Client: Which surface of the target does the binder cover?

Consultant: The target is the bacterial toxin HigB-2, and the binder is a nanobody. It covers a face made of an N-terminal strand, neighbouring strands and several helices, including the C-terminal one, where hydrophobic side chains lie among charged ones. All structures and binding effects here are computed, not measured.

Client: These are the starting sequences.

Target: MTREFIGLPEFLNRWYKAGLNDNDLCELELYLCKYPEKGVLIKGTDGLRKIRWKRESKGKSGGMRVLYVDFLYFEKIYLISVYTKSDKANISNREKKDIKKLIELLKNELERKRIK

Nanobody: EVQLVESGGGLVQAGGSLRLSCAASGFTFIISYLTWYRQAPGKEREWVAAIGPFGRADYADSVKGRFTISRDNSKNTVYLQMNSLKPEDTAVYYCNVNTPRDRYSTDSYWGQGTQVTVSS

This is the structural model for those sequences.
């Protein structure tokens, strides 16, 4: 199964701030290529998935969560954000609405690029 | 063309409040990572606060509890509410945007800054 990966700026910023590197990112890519459906769908977002990835290696990210969207038809995965156990905020209905708009924007951009 | 225009700076007495705004155009705002920086005369530019697309905010220790970053995606605007201002908050405040370009590439854009002066 093949996917092209696109990392949003929030994902990239939080990934490297957590002390993860490019090799760790490659491992995440391989995992998601093999198991793109493993992430739990977040209701009300029309496609946001959350996966628990990689045990904590330094006593902090034992509950690393990666937020991503898999656009199967376009063979693309957007890496949206990543957070640790200490960032376990519930996603409010307002936030779900904003996330749904984000996902719609990403899909529309993919459709626009397909024509070109 | 990307444009970032900061406003809301000014002179305020210690203990007072100001609200900074950064109006943005020319890029997809909702997917961007938004940051406030500040630079006092003779000092290095200092990271102040950041907010991502989902409204998760991060703050420098020196401003936690006093400053609040927020974004309004309908107006393409990021805000910095500054309360309990101190003379050491005096600086030019800059808006910074990181937006996706391709794969793992991002573009970074800066505003021209707005002056905040806190008198004792």
């Amino acid at each position: 199964m093949t996917r092209e990966f696109i990392g949003l700026p929030e994902f990239l910023n939080r990934w490297y701030k957590a002390g993860l590197n490019d090799n760790d990112l490659c491992e995440l890519e391989l995992y998601l290529c093999k198991y793109p459906e493993k992430g739990v769908l977040i209701k009300g977002t029309d496609g946001l998935r959350k996966i628990r990835w990689k045990r904590e290696s330094k006593g902090k990210s034992g509950g690393m969560r990666v937020l991503y969207v898999d656009f199967l038809y376009f063979e693309k995965i957007y890496l949206i954000s990543v957070y640790t156990k200490s960032d376990k905020a519930n996603i409010s209905n307002r936030e779900k609405k904003d996330i749904k708009k984000l996902i719609e924007l990403l899909k529309n951009e993919l459709e626009r690029k397909r024509i070109k | 063309e990307v444009q970032l225009v900061e406003s809301g700076g000014g002179l305020v007495q210690a203990g007072g409040s100001l609200r900074l705004s950064c109006a943005a155009s020319g890029f997809t705002f909702i997917i961007s990572y938004l940051t406030w920086y500040r630079q006092a005369p003779g000092k290095e530019r200092e990271w102040v606060a950041a907010i991502g697309p989902f409204g998760r905010a991060d703050y420098a220790d020196s401003v936690k509890g006093r400053f609040t970053i927020s974004r309004d995606n309908s107006k393409n605007t990021v805000y910095l509410q500054m309360n309990s201002l101190k003379p050491e908050d005096t600086a030019v405040y800059y808006c910074n945007v990181n937006t996706p370009r391709d794969r793992y590439s991002t573009d970074s854009y800066w505003g021209q800054g707005t002056q905040v002066t806190v008198s004792s």

Consultant: Numbering runs sequentially along each chain, without an antibody scheme. Substitutions are always in the binder, and each round is compared with the parent sequence, the best design up to that point.

Client: What happens with F54Y in CDR2 and P100E in CDR3?

Consultant: The pair is predicted to bind worse. Binder F54 rests against the target's hydrophobic I80, I99 and L102; tyrosine adds E10 and L67 but loses L102, as does binder I31. Glutamate at 100 only grazes target P9, which proline lay against. Added polarity may suit neither site.

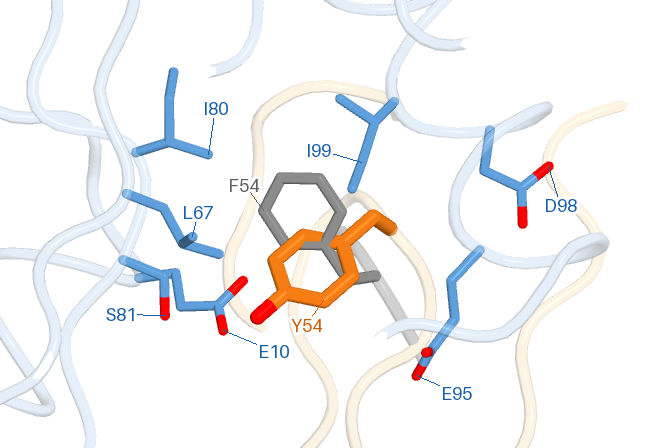
Close-up of F54Y near target E10, L67, I80 and I99, with the old side chain gray, the new one orange and target residues blue. The close-ups each come from a single predicted structure, whose polar contacts are dashed; the text counts only contacts that most of the models share.

Client: And Y33K in CDR1 with P53N in CDR2?

Consultant: They are predicted to diminish binding sharply. Binder Y33 covers target P9, E10 and N13, hydrogen bonding to N13, while binder P53 meets E10. The variant has no reliable placement, so I can only suspect that flexible polar side chains replace these rings poorly.

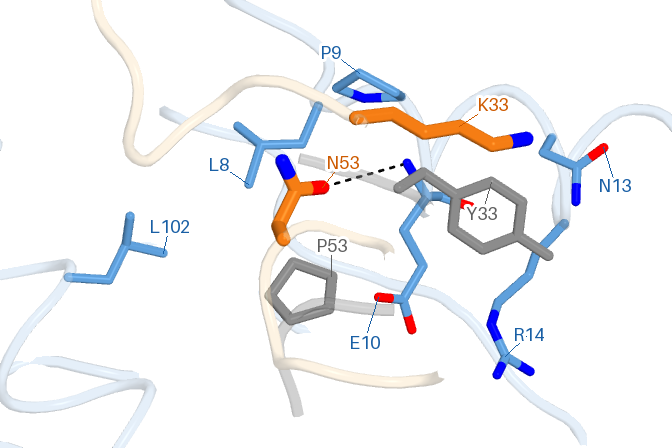
Y33K and P53N beside target P9, E10 and N13.

Client: How about R56Y in CDR2 and Y104A in CDR3?

Consultant: This variant is predicted to bind far worse, and its position on the target is uncertain. Binder R56 had a salt bridge to target D87. Binder Y104 lay among target G7, L12, L25, E29 and L79, a largely hydrophobic pocket that alanine is probably too small to fill.

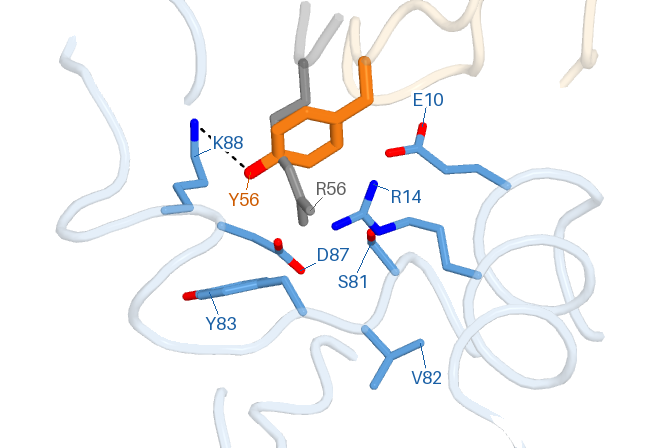
R56Y with target R14, Y83, D87 and K88.

Client: What does a round with R56N and CDR3's N98L give?

Consultant: It is predicted to diminish binding. Asparagine trades arginine's contacts with target R14, Y83 and D87 for a hydrogen bond to K88. Leucine leans on target P9, which N98 hardly reached. The new contacts apparently do not repay the changes.

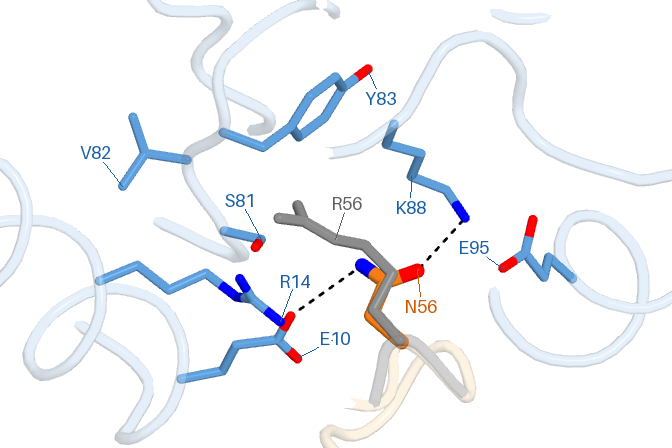
R56N near target R14, Y83 and K88.

Client: Suppose CDR3 takes R103K and Y104F.

Consultant: That is predicted to bind about as well as the parent sequence. Lysine keeps the backbone hydrogen bond to target G7 and moves the salt bridge from E4 to E29. Phenylalanine loses tyrosine's hydrogen bond to target E29 but keeps its packing and adds F5, suggesting that the ring matters more than the hydroxyl.

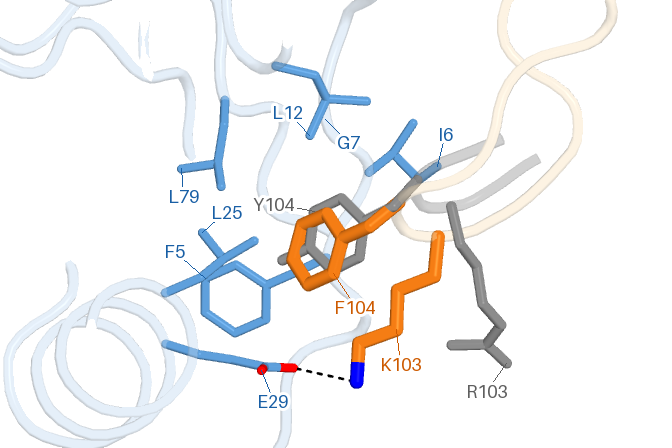
R103K and Y104F among target F5, G7, L12, L25, E29 and L79.

Client: What about I30R in CDR1 with F54L?

Consultant: Together they are predicted to boost binding, and both enter the parent sequence. Arginine's long chain keeps isoleucine's contacts with target K101, L102 and L105, despite sharing K101's charge. Leucine still meets target I80 and I99, while binder P53 takes over contact with L102. A smaller residue at 54 may fit more easily, though neither substitution is isolated.

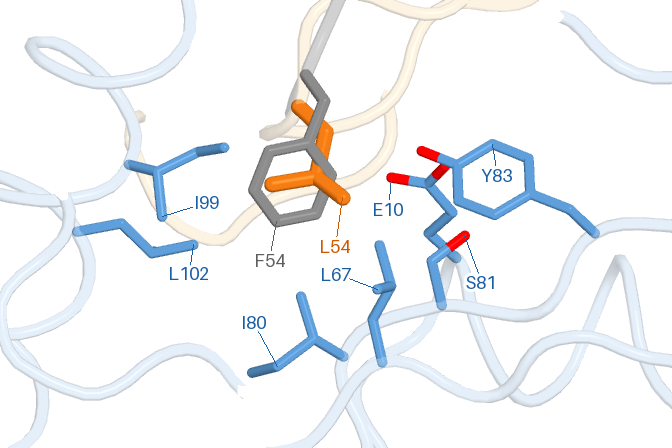
F54L beside target I80, I99 and L102.

Client: How do R56K and Y104V fare?

Consultant: They are predicted to bind much worse, with no dependable arrangement of the complex. Lysine preserves the charge that binder R56 offered target D87, but valine removes the ring beside target L12, L25 and L79. As with alanine, I suspect an underfilled pocket, although position 56 changes both times.

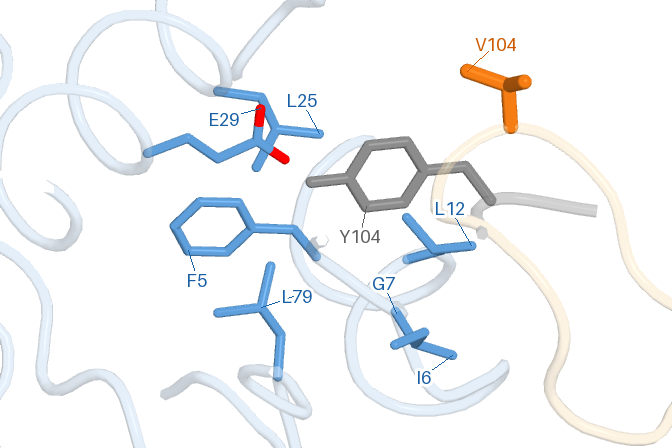
Y104V among target L12, L25, E29 and L79.

Client: And R56Y with T99I and P100V in CDR3?

Consultant: The three are predicted to diminish binding. Tyrosine touches target R14 and K88 but gives up the D87 salt bridge. Isoleucine finds no lasting partner, valine matches proline's contacts with target L8 and P9, and CDR1 loses some hold on the C-terminal helix. Still, R56Y holds a pose here, which further implicates Y104A in that earlier round.

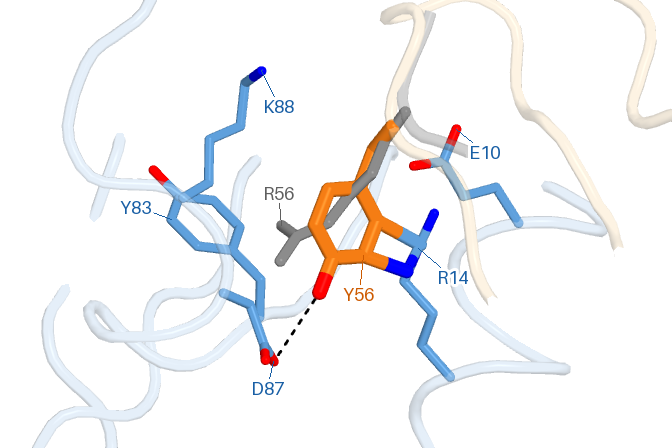
R56Y near target R14, D87 and K88.

Client: What follows from R30I, Y33F and L54F?

Consultant: That combination is predicted to bind far worse. It amounts to the starting design without Y33's hydroxyl. Phenylalanine at 33 keeps its packing but cannot hydrogen bond to target N13. Isoleucine holds target K101 without L102 or L105, even as F54 adds E10 and S81. Undoing the earlier gain and losing the hydroxyl may both contribute.

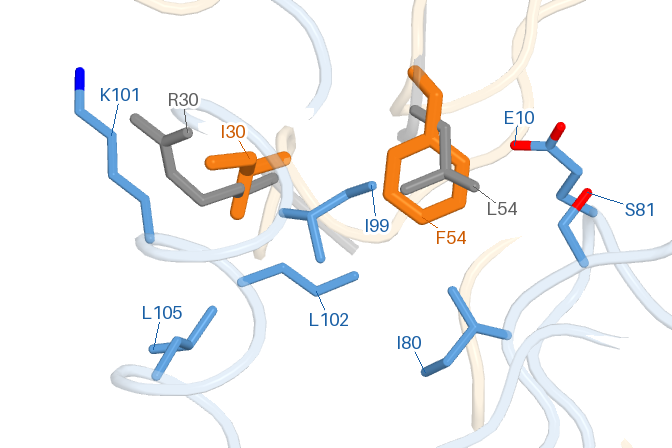
L54F and R30I with target I80, I99, K101, L102 and L105.

Client: What do L54V and R56T do in CDR2?

Consultant: They are predicted to bind better, and the parent sequence takes both. Valine leaves target I80 and I99 for E10 and L67, with a backbone hydrogen bond to E10. Threonine gives up the D87 salt bridge but hydrogen bonds to target K88, and no longer puts a positive charge beside R14. Compact side chains may let this loop settle closer.

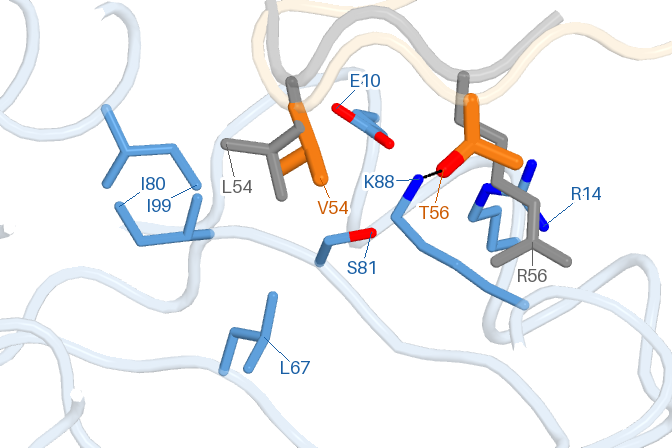
L54V and R56T near target E10, R14, L67 and K88.

Client: Take Y33A with T56S and D58V, the latter two in CDR2.

Consultant: This set is predicted to diminish binding severely, leaving no trustworthy pose. It removes the binder's ring over target P9, E10 and N13, trims the threonine touching R14, and deletes the acid paired with R14. Any of these losses could matter.

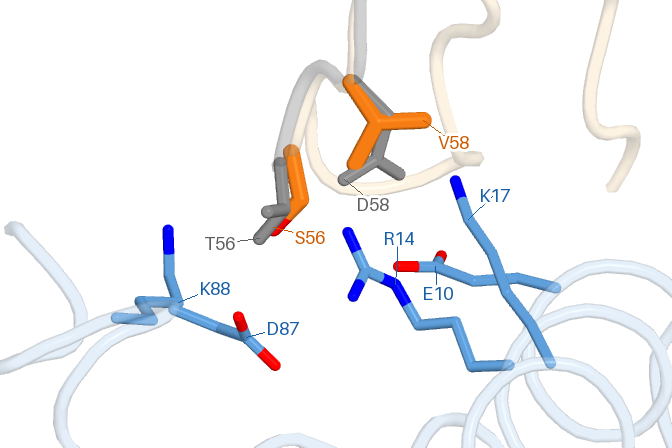
T56S and D58V laid onto the earlier design's pose, near target R14, D87 and K88.

Client: What about D58V with I31E in CDR1?

Consultant: That pair is predicted to bind much worse. The nanobody adopts a different pose, with valine against target E104 and L105 and the R14 salt bridge gone. Binder I31 sat on target L102, whereas glutamate has no stable contact, plausibly because a charge suits that hydrophobic spot poorly.

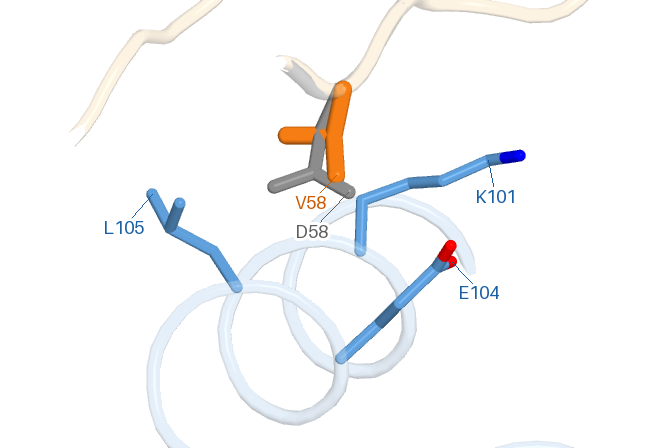
D58V near target K101, E104 and L105, with the old binder laid onto the new pose.

Client: And a round with G52R and D58N, both in CDR2?

Consultant: It is predicted to diminish binding greatly. Arginine forms a salt bridge with target E10, which glycine scarcely reached, but neutral asparagine lets go of R14. The pose shifts, bringing CDR1 to target E109 and breaking the salt bridge that binder R30 makes with D98 in the parent sequence. One new ion pair comes at the cost of established ones.

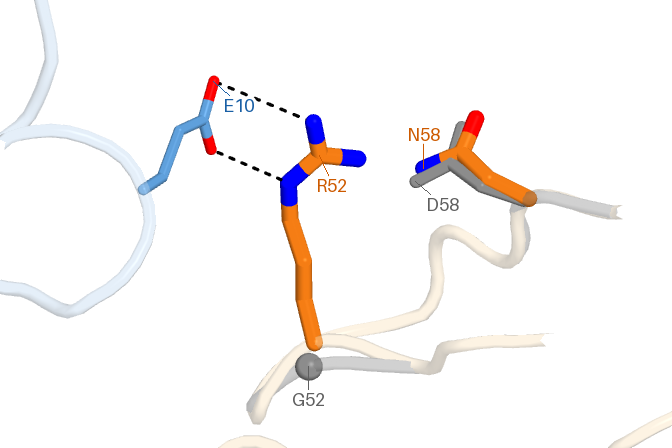
G52R and D58N with target E10, the old binder laid onto the new pose.

Client: How does R30Y do alongside T106Y in CDR3?

Consultant: The variant is predicted to bind worse. Tyrosine at 30 keeps target K101 and L105 but loses L102 and the D98 salt bridge, and binder T28 comes off L105. Tyrosine at 106 adds target L12 to P9, apparently too little to compensate.

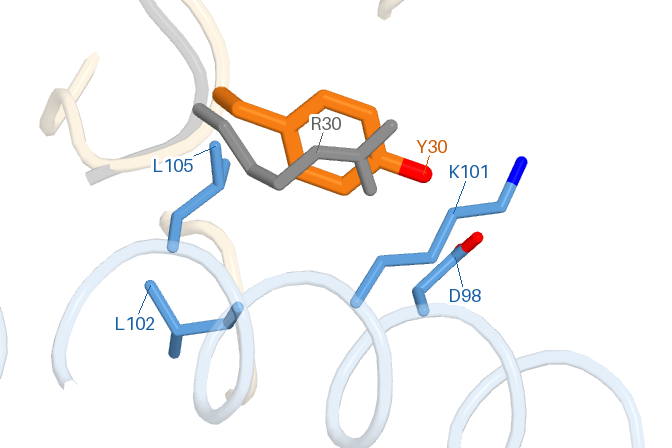
R30Y beside target D98, K101, L102 and L105.

Client: What comes of V54H and P100W?

Consultant: They are predicted to diminish binding substantially. Histidine touches only target I99, giving up L67 and the backbone bond to E10. Tryptophan adds target I6, but binder R30 loses D98 and binder T56 loses R14. The larger rings may hinder the loops from seating.

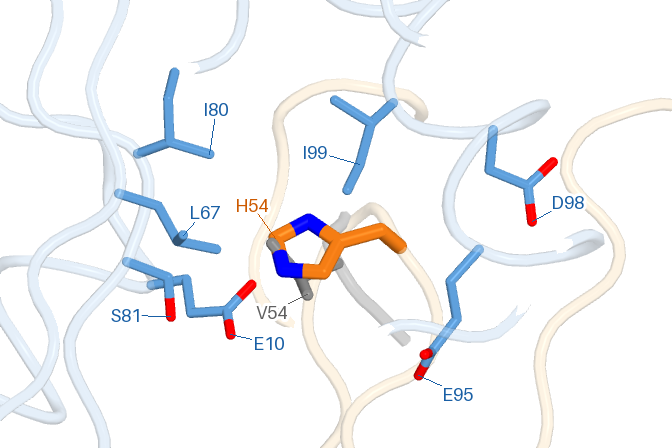
V54H near target E10, L67 and I99.

Client: And D58T with R103W?

Consultant: These are predicted to bind worse. Tryptophan preserves arginine's contact with target E4 and the backbone bond to G7, while threonine only brushes R14. The missing salt bridge at binder position 58 is the likelier cause.

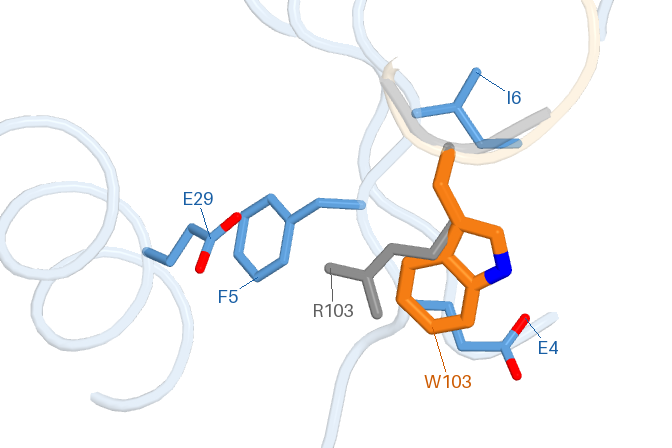
R103W beside target E4, F5, I6 and E29.

Client: What if CDR3 takes P100L, Y104F and T106R?

Consultant: The trio is predicted to boost binding and joins the parent sequence. Leucine keeps target P9 and exchanges L8 for I6. Phenylalanine again adds F5 while losing the E29 hydrogen bond. Arginine extends beyond P9 to target L12 and hydrogen bonds to N13. Elsewhere, binder W47 in the framework reaches target K17, and V54 gains S81 and K88. Y104F came in a neutral round before, so its partners may supply the gain, but none is tested alone.

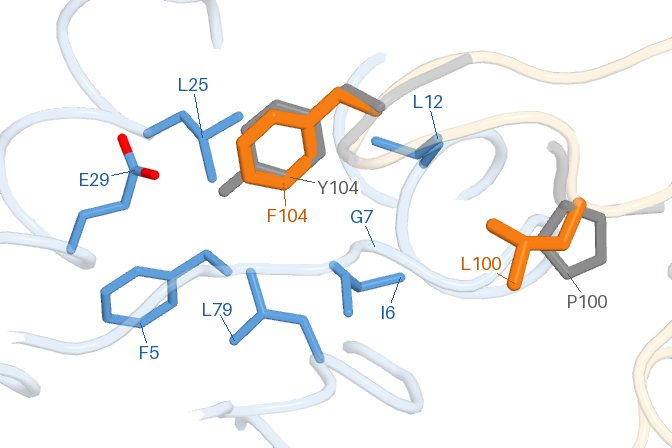
Y104F and P100L among target F5, I6, L12, L25 and L79.

Client: What about T28S in CDR1, G55Y in CDR2 and R106S?

Consultant: That round is predicted to diminish binding. Tyrosine reaches target E95 and hydrogen bonds to D98, beyond glycine's range. However, S28 nearly loses target L105, S106 retains only P9, and binder V54 and W47 shed contacts. Those losses seem to outweigh the gains, even with binder Y33 regaining its bond to N13.

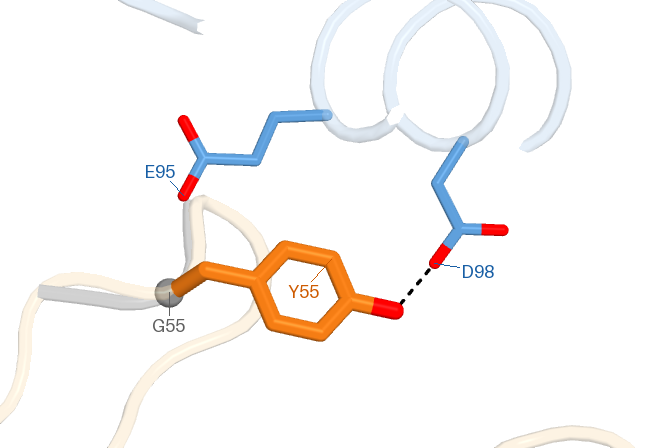
G55Y beside target E95 and D98.

Client: How do R30Q, T99S and R103Y turn out?

Consultant: They are predicted to bind far worse, in a shifted pose. Glutamine touches target D98 without a salt bridge and leaves K101, L102 and L105. Tyrosine moves to target L8, losing the backbone bond to G7, and binder V54 loses its bond to E10. Position 99 has little contact before or after, so the other two substitutions are likelier causes.

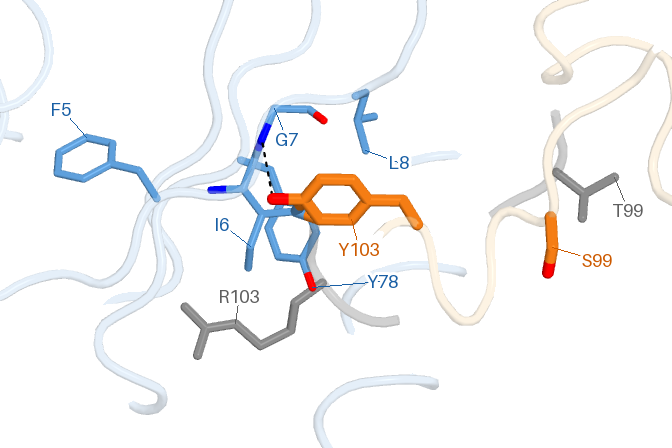
R103Y and T99S near target I6, G7 and L8, with the old binder laid onto the new pose.

Client: Which design is best overall?

Consultant: It carries I30R, F54V, R56T, P100L, Y104F and T106R. It is predicted to bind far better than the starting design, with a confidently modelled interface.

Its sequence is: EVQLVESGGGLVQAGGSLRLSCAASGFTFRISYLTWYRQAPGKEREWVAAIGPVGTADYADSVKGRFTISRDNSKNTVYLQMNSLKPEDTAVYYCNVNTLRDRFSRDSYWGQGTQVTVSS

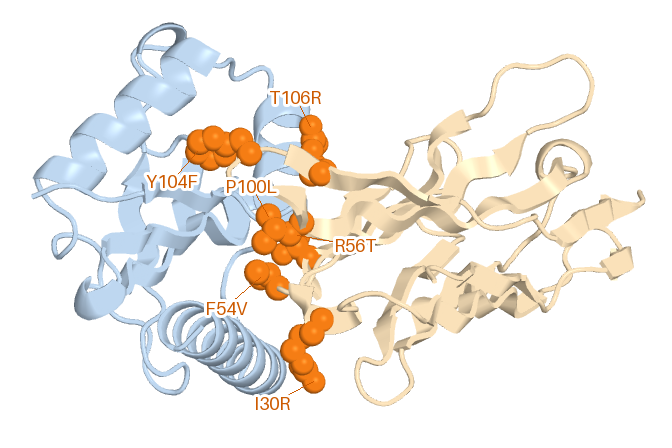
The whole final complex, with the target pale blue, the binder pale orange and side chains that differ from the start as orange spheres.

Client: What does this target want from a binder?

Consultant: In CDR3, the predictions favor an aromatic ring at 104 for the target's L12, L25 and L79 pocket, with the hydroxyl optional. They also favor a backbone bond from 103 to target G7, leucine at 100 over I6 and P9, and arginine at 106 reaching L12 and N13.

In CDR2, they favor compact residues, valine at 54 by target E10 and L67 and threonine at 56 by K88, plus aspartate at 58 to pair with R14. In CDR1, they favor tyrosine at 33 over target P9, E10 and N13, isoleucine at 31 on L102, and arginine at 30, which pairs with D98 while lying along the helix.

Most of these preferences are inferred from combined substitutions. With that caution, the predictions argue against small residues at 104, replacing Y33, removing the charge at 30 or 58, placing acids at 31 or 100, and adding bulk at 52, 54 or 55.